Scientist: The target is histidinol-phosphate transaminase, possibly a single domain of it: MQVKDALVGERRRLMAALADVPYLEPYPSHANFILCKVQGRDAKGVKDALANKGIMVRHYAKKELSGFIRISVGKPEHTDALLEALHSI

The starting nanobody, numbered sequentially like the target, is: QVQLQESGGGLVQPGGSLRLSCAASGTTLSLYYSGWYRQAPGKERELVASITRRGNIVYAESVEGRFTISRDNVKNTLYLQMNSLKPEDTAMYYCRDSRPGSWGQGTQVTVSS

In silico complex, binder last:
Amino acid sequence: MQVKDALVGERRRLMAALADVPYLEPYPSHANFILCKVQGRDAKGVKDALANKGIMVRHYAKKELSGFIRISVGKPEHTDALLEALHSI
Amino acid sequence: QVQLQESGGGLVQPGGSLRLSCAASGTTLSLYYSGWYRQAPGKERELVASITRRGNIVYAESVEGRFTISRDNVKNTLYLQMNSLKPEDTAMYYCRDSRPGSWGQGTQVTVSS
Repeated sequence: MQVKDALVGERRRLMAALADVPYLEPYPSHANFILCKVQGRDAKGVKDALANKGIMVRHYAKKELSGFIRISVGKPEHTDALLEALHSI
Repeated sequence: QVQLQESGGGLVQPGGSLRLSCAASGTTLSLYYSGWYRQAPGKERELVASITRRGNIVYAESVEGRFTISRDNVKNTLYLQMNSLKPEDTAMYYCRDSRPGSWGQGTQVTVSS
């Protein structure tokens, strides 16, 4: 499945790169997104800081999810922009 | 301005080897995320191998065990050693660094029996 191969590859790259970010703990995923626990920082604060750099991730106010952000698996260019922003905030 | 120059492609028989190089200027590869992608006709561009800032390496399942990514920080050059090449590896190969930029022209790898 050609589309599946590209998505799987970019998801694997994003997973490894997110594990490289000290304040994130990414969770294994078979979907087109990765759920990340935010450690040592406010998760909504991370979402807002990324948004100020033009990078959109999801954050949920529900108590069970308020310590997390959800990052979509996208094209390589989007992954690169996300990673640059994550290391600058 | 970041510039990436791919080289080392060519025509090779199945089972053969090639080493791709990506000379980088305007960036320091060890400070960012780098990788190799490939695109065969009619397919989407897909990850081949990547290396994180801390040196963690990821390979596509289809190339794991046959390809080796490495980074030479002195020469500021990214490499892809491709062994046991198969016709399915035929594609245009692109180097990418994580800073915002365009894709380069790539280097063609053709594996034919």

Colleague: All structures and effects here are predicted, and none comes from a binding measurement.

Scientist: The first round is S98→K in the binder's CDR3, where serine rests against the target's D80. What happens?

Colleague: Predicted binding is reduced. Lysine only grazes the target's D80 and E84, forming no salt bridge despite their opposite charge. A long side chain may fit poorly here.

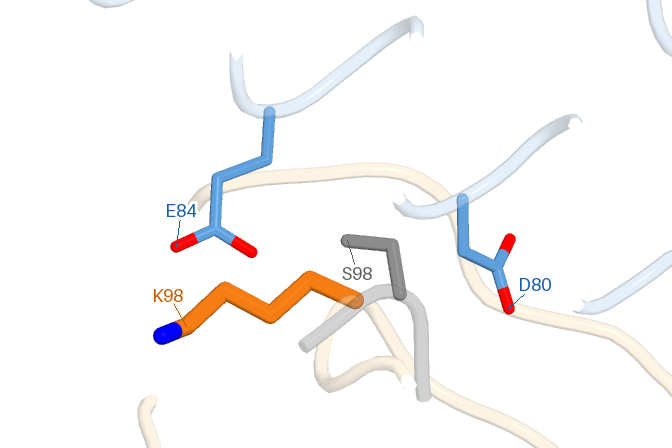
S98→K near the target's D80 and E84, with the old side chain gray, the new one orange and target residues blue. The close-ups each come from a single predicted structure, whose polar contacts are dashed; the text follows the consensus of the predictions, so the two can differ.

Scientist: What about V58→A/R96→G? In CDR2, V58 touches the target's R12, while CDR3's R96 lies against E77 and forms a salt bridge with D80.

Colleague: That is expected to reduce affinity sharply, and no reliable binding position emerges. Both mutations strip away contacting atoms, so either could be responsible.

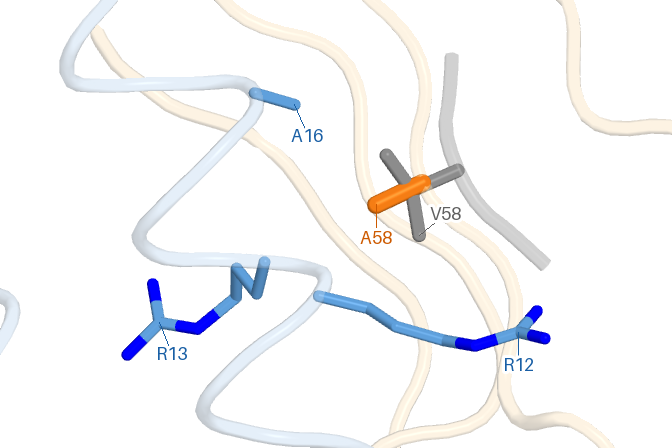
V58→A with the target's R12, R13 and A16.

Scientist: And T52→S? This CDR2 threonine sits against the target's A16 and D20.

Colleague: It ranks lower. Serine hydrogen-bonds to D20 but loses the packing, and the binder's Y33 no longer nestles against the target's H87. The new bond apparently doesn't compensate in this setting.

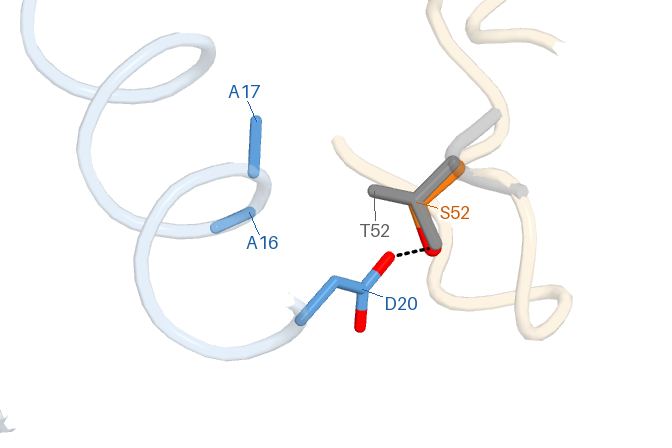
T52→S beside the target's A16, A17 and D20.

Scientist: Take R54→K/R96→N/S98→Y. CDR2's R54 meets the target's D20 through packing, a salt bridge and a backbone hydrogen bond. R96 and S98 both contact the target's D80.

Colleague: The combination is computed to be highly unfavorable, leaving the complex uncertain. Losing the charge at 96 or crowding position 98 could matter, but the effects can't be separated.

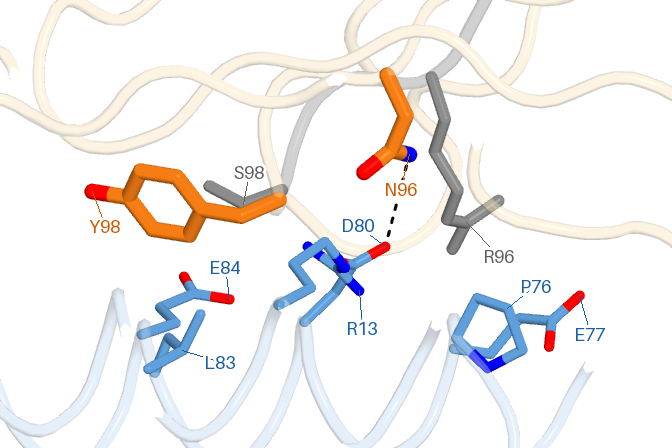
S98→Y and R96→N near the target's E77, D80 and E84.

Scientist: How does R53→I fare? This CDR2 arginine leans on and hydrogen-bonds to the target's H87, with a backbone hydrogen bond to D20.

Colleague: Predicted binding is reduced. Isoleucine makes no lasting contact. The binder's Y32 now meets H87, but its Y33 lets go of that histidine, and its E64 loses a salt bridge to the target's R12. A short, branched side chain probably lacks the reach needed.

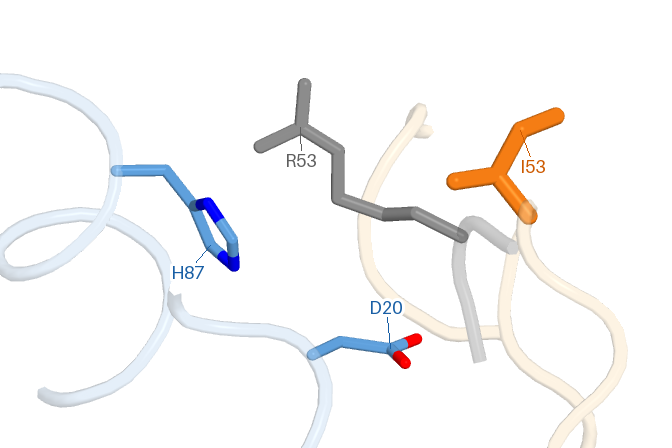
R53→I with the target's D20 and H87.

Scientist: Next is Y32→L/Y33→R/S50→I. In CDR1, Y32 has no steady partner, while Y33 touches the target's A17, L83 and H87 and hydrogen-bonds to D20 and H87. CDR2's S50 adjoins the target's R13.

Colleague: This ranks far lower, with no dependable placement on the target. Trading a well-connected ring for a charge beside nonpolar residues is a plausible cause, though no mutation is isolated.

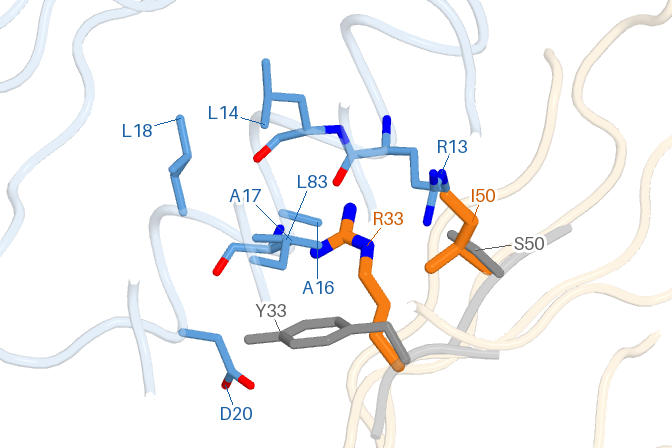
Y33→R and S50→I, laid onto the earlier design's pose, near the target's R13, A17, D20 and L83.

Scientist: What of R54→K/D97→F? R54 has its salt bridge to the target's D20, and CDR3's D97 just brushes the target's D80.

Colleague: The pair is expected to enhance affinity and becomes the best design so far. K54 keeps only packing against D20, F97 still hardly meets D80, and the binder's S98 gains a hydrogen bond to the target's E84. Removing a negative charge near an acidic surface may help, but neither mutation can be credited alone.

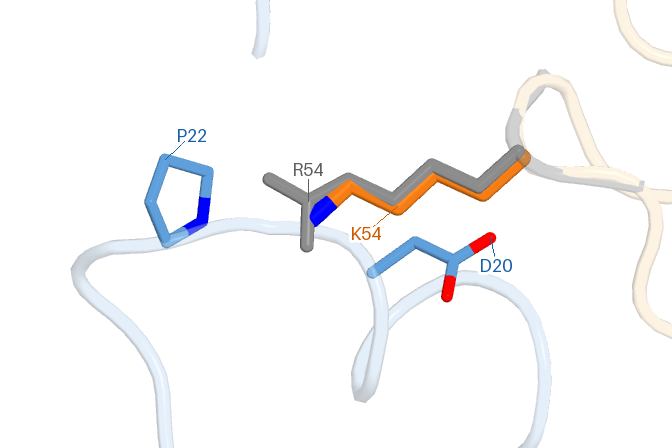
R54→K by the target's D20 and P22.

Scientist: On that new background, what does R96→Y do? The arginine still contacts the target's E77 and pairs with D80.

Colleague: Predicted binding is greatly reduced, and the modelled pose becomes unreliable. Tyrosine is bulky and uncharged, so it probably cannot replace the interaction with D80.

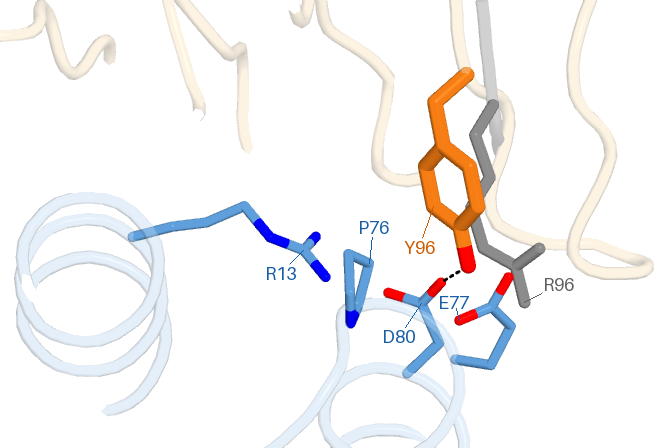
R96→Y amid the target's R13, P76, E77 and D80.

Scientist: Consider S50→T/S98→H. S50 touches the target's R13, while S98 rests on D80 and E84 and hydrogen-bonds to the latter.

Colleague: These rank much lower. T50 still touches R13, and H98 lies against the target's D80, L83 and E84, hydrogen-bonding to the backbone there. Those contacts don't explain the drop, and either mutation could be the cause.

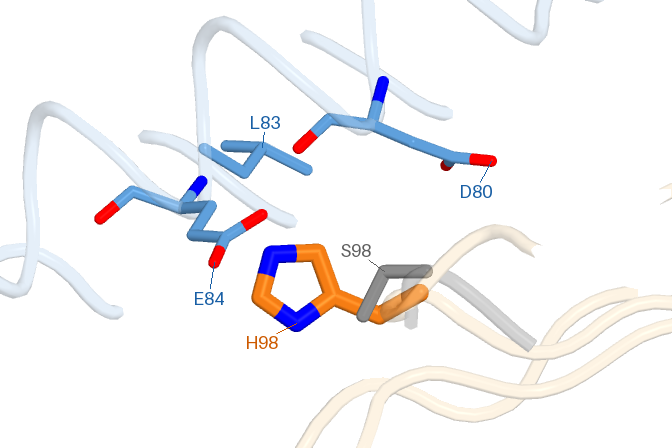
S98→H alongside the target's D80, L83 and E84.

Scientist: And N56→R in CDR2, where asparagine hydrogen-bonds to the target's D20?

Colleague: Predicted binding is essentially unchanged, so the best design so far stands. Arginine forms a salt bridge with D20 and stretches over the target's A16 and A19. The cost of ordering and desolvating a long, charged side chain may offset those contacts.

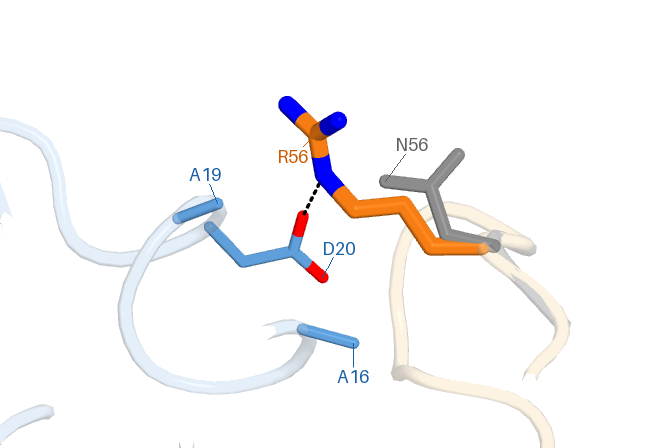
N56→R with the target's A16, A19 and D20.

Scientist: What if the mutation is R96→L, again replacing the arginine at the target's E77 and D80?

Colleague: That is computed to be very unfavorable. Leucine touches the target's P76 and D80, but the salt bridge disappears, along with the binder's Y33 packing against H87 and its S98 bond to E84. D80 seems to need a polar partner.

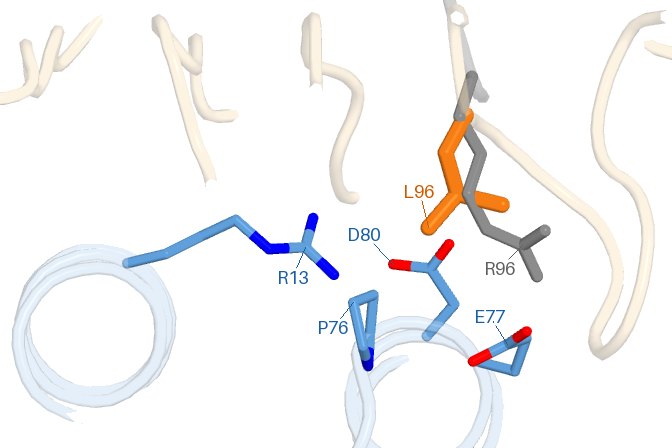
R96→L near the target's P76, E77 and D80.

Scientist: And R96→K, at that same acidic pair?

Colleague: It ranks about level and isn't kept. Lysine preserves the E77 contact and the D80 salt bridge, though the binder's framework Y37 stops packing against the target's R13. Either flexible, positive side chain appears to serve.

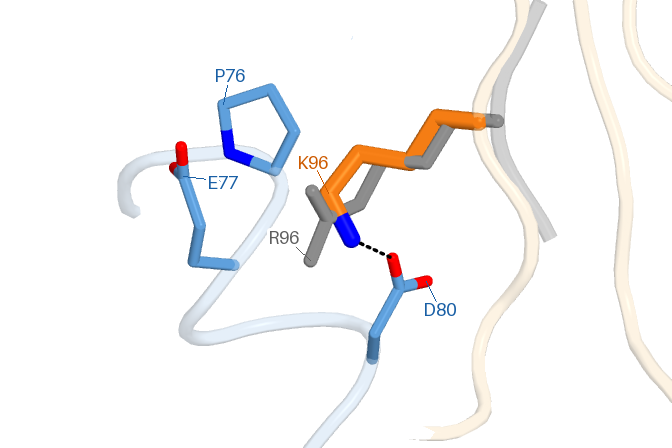
R96→K beside the target's P76, E77 and D80.

Scientist: Now T52→G/N56→R/R96→H. Here T52 touches the target's A16 and D20, both T52 and N56 hydrogen-bond to D20, and R96 bridges to D80.

Colleague: Predicted binding is improved, making this the best design so far. G52 has no steady contact, R56 meets A16 and forms a salt bridge with D20, and H96 hydrogen-bonds to D80. The binder's V58 also reaches A16, while its Y33 and Y37 lose packing against H87 and R13, and its S98 loses the bond to E84.

Scientist: Which mutation accounts for that?

Colleague: None can be singled out. N56→R alone made little difference, so perhaps glycine gives it room. Histidine may be tolerated because it still offers D80 a polar partner.

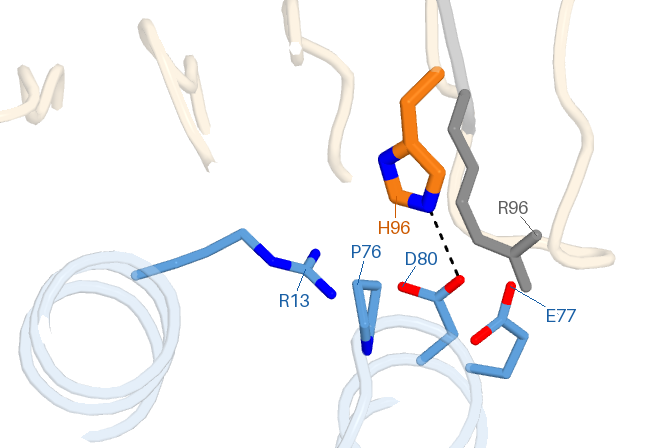
R96→H with the target's R13, P76, E77 and D80.

Scientist: Building on that, what about Y32→R? This CDR1 tyrosine now rests against the target's E84.

Colleague: It is expected to reduce affinity. Arginine finds no stable partner despite the nearby acid, and the binder's R53 loses its hydrogen bond to the target's H87. A ring's flat surface probably matters more here than charge.

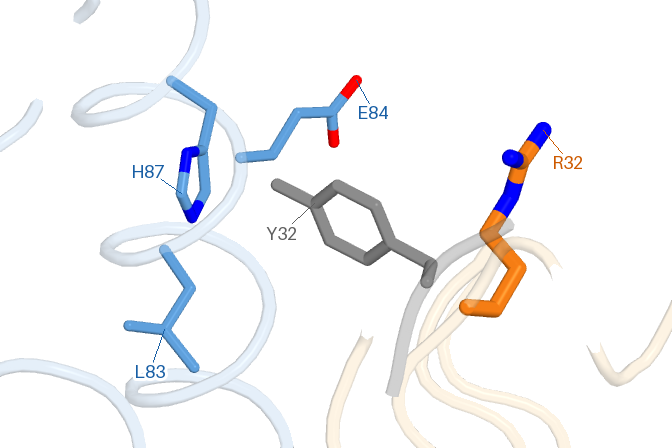
Y32→R near the target's L83, E84 and H87.

Scientist: How about R53→K, where arginine lies against the target's H87 and hydrogen-bonds to it?

Colleague: Predicted binding hardly moves, and R53 stays. Lysine keeps the packing without the hydrogen bond. Together with the isoleucine result, this suggests that a long, positive side chain matters more than that bond.

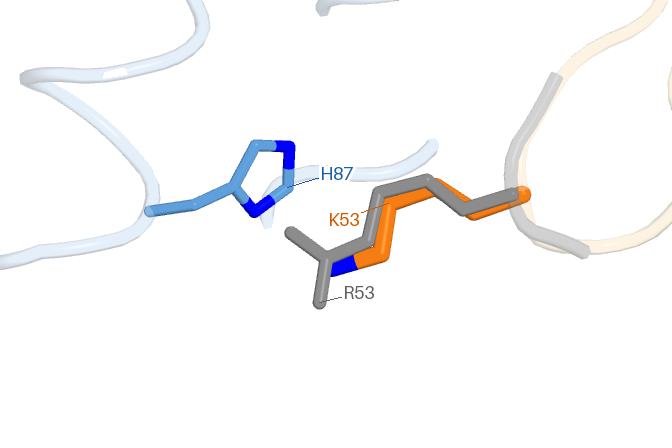
R53→K next to the target's H87.

Scientist: And Y32→W, replacing the tyrosine against the target's E84?

Colleague: It ranks higher and is kept. Tryptophan spans the target's L83, E84 and H87. The binder's R56 also reaches A19, and its S98 gains hydrogen bonds to R13 and D80. The broader ring probably covers this stretch of helix more fully.

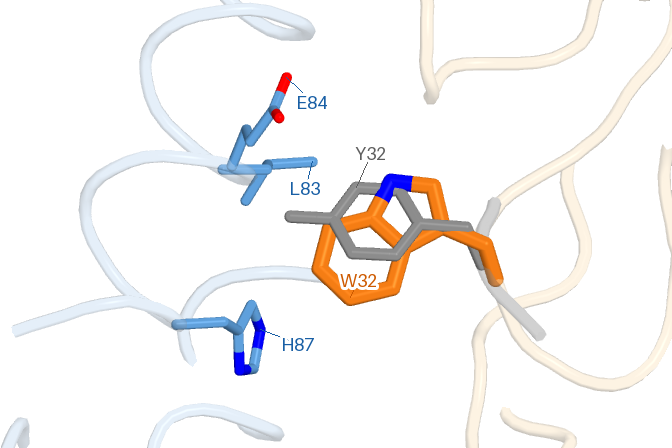
Y32→W with the target's L83, E84 and H87.

Scientist: Which design is best overall?

Colleague: That one, carrying Y32→W/T52→G/R54→K/N56→R/R96→H/D97→F. It ranks far higher than the start, and its interface is predicted with confidence.

Its sequence is: QVQLQESGGGLVQPGGSLRLSCAASGTTLSLWYSGWYRQAPGKERELVASIGRKGRIVYAESVEGRFTISRDNVKNTLYLQMNSLKPEDTAMYYCHFSRPGSWGQGTQVTVSS

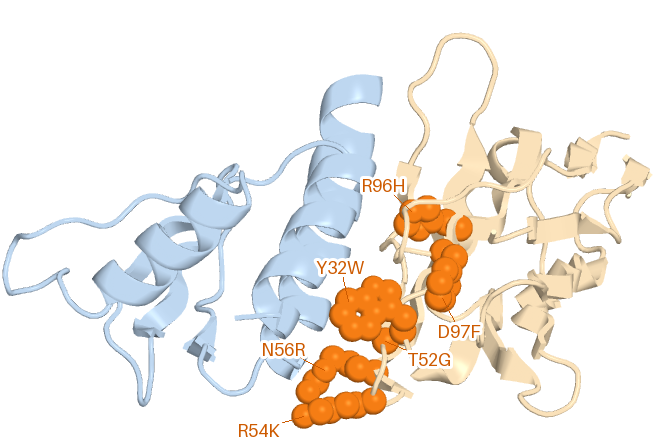
The whole final complex, with the target pale blue, the binder pale orange and side chains that differ from the start as orange spheres.

Scientist: So what does this target want from a binder?

Colleague: The predictions favor aromatic rings at binder positions 32 and 33 over the target's helical patch of A17, L83, E84 and H87, with arginine or lysine at 53 beside H87. The target's D80 suits a polar donor at 96: arginine, lysine or, in combination, histidine. Around the target's A16 and D20, the favored set is G52, K54 and R56, although their separate shares of the gains are unknown, as is that of F97.

The binder's Y37, L47, V58, Y59 and E64 hold the target's stretch from G9 to R13, and its W103 meets P76, though none is varied alone. The predictions argue against leucine or tyrosine at 96, isoleucine at 53, arginine at 32 and serine at 52. Small serines look safest at 50 and 98, though much of that evidence comes from combined mutations. A positive charge placed near an acid does not by itself improve predicted binding.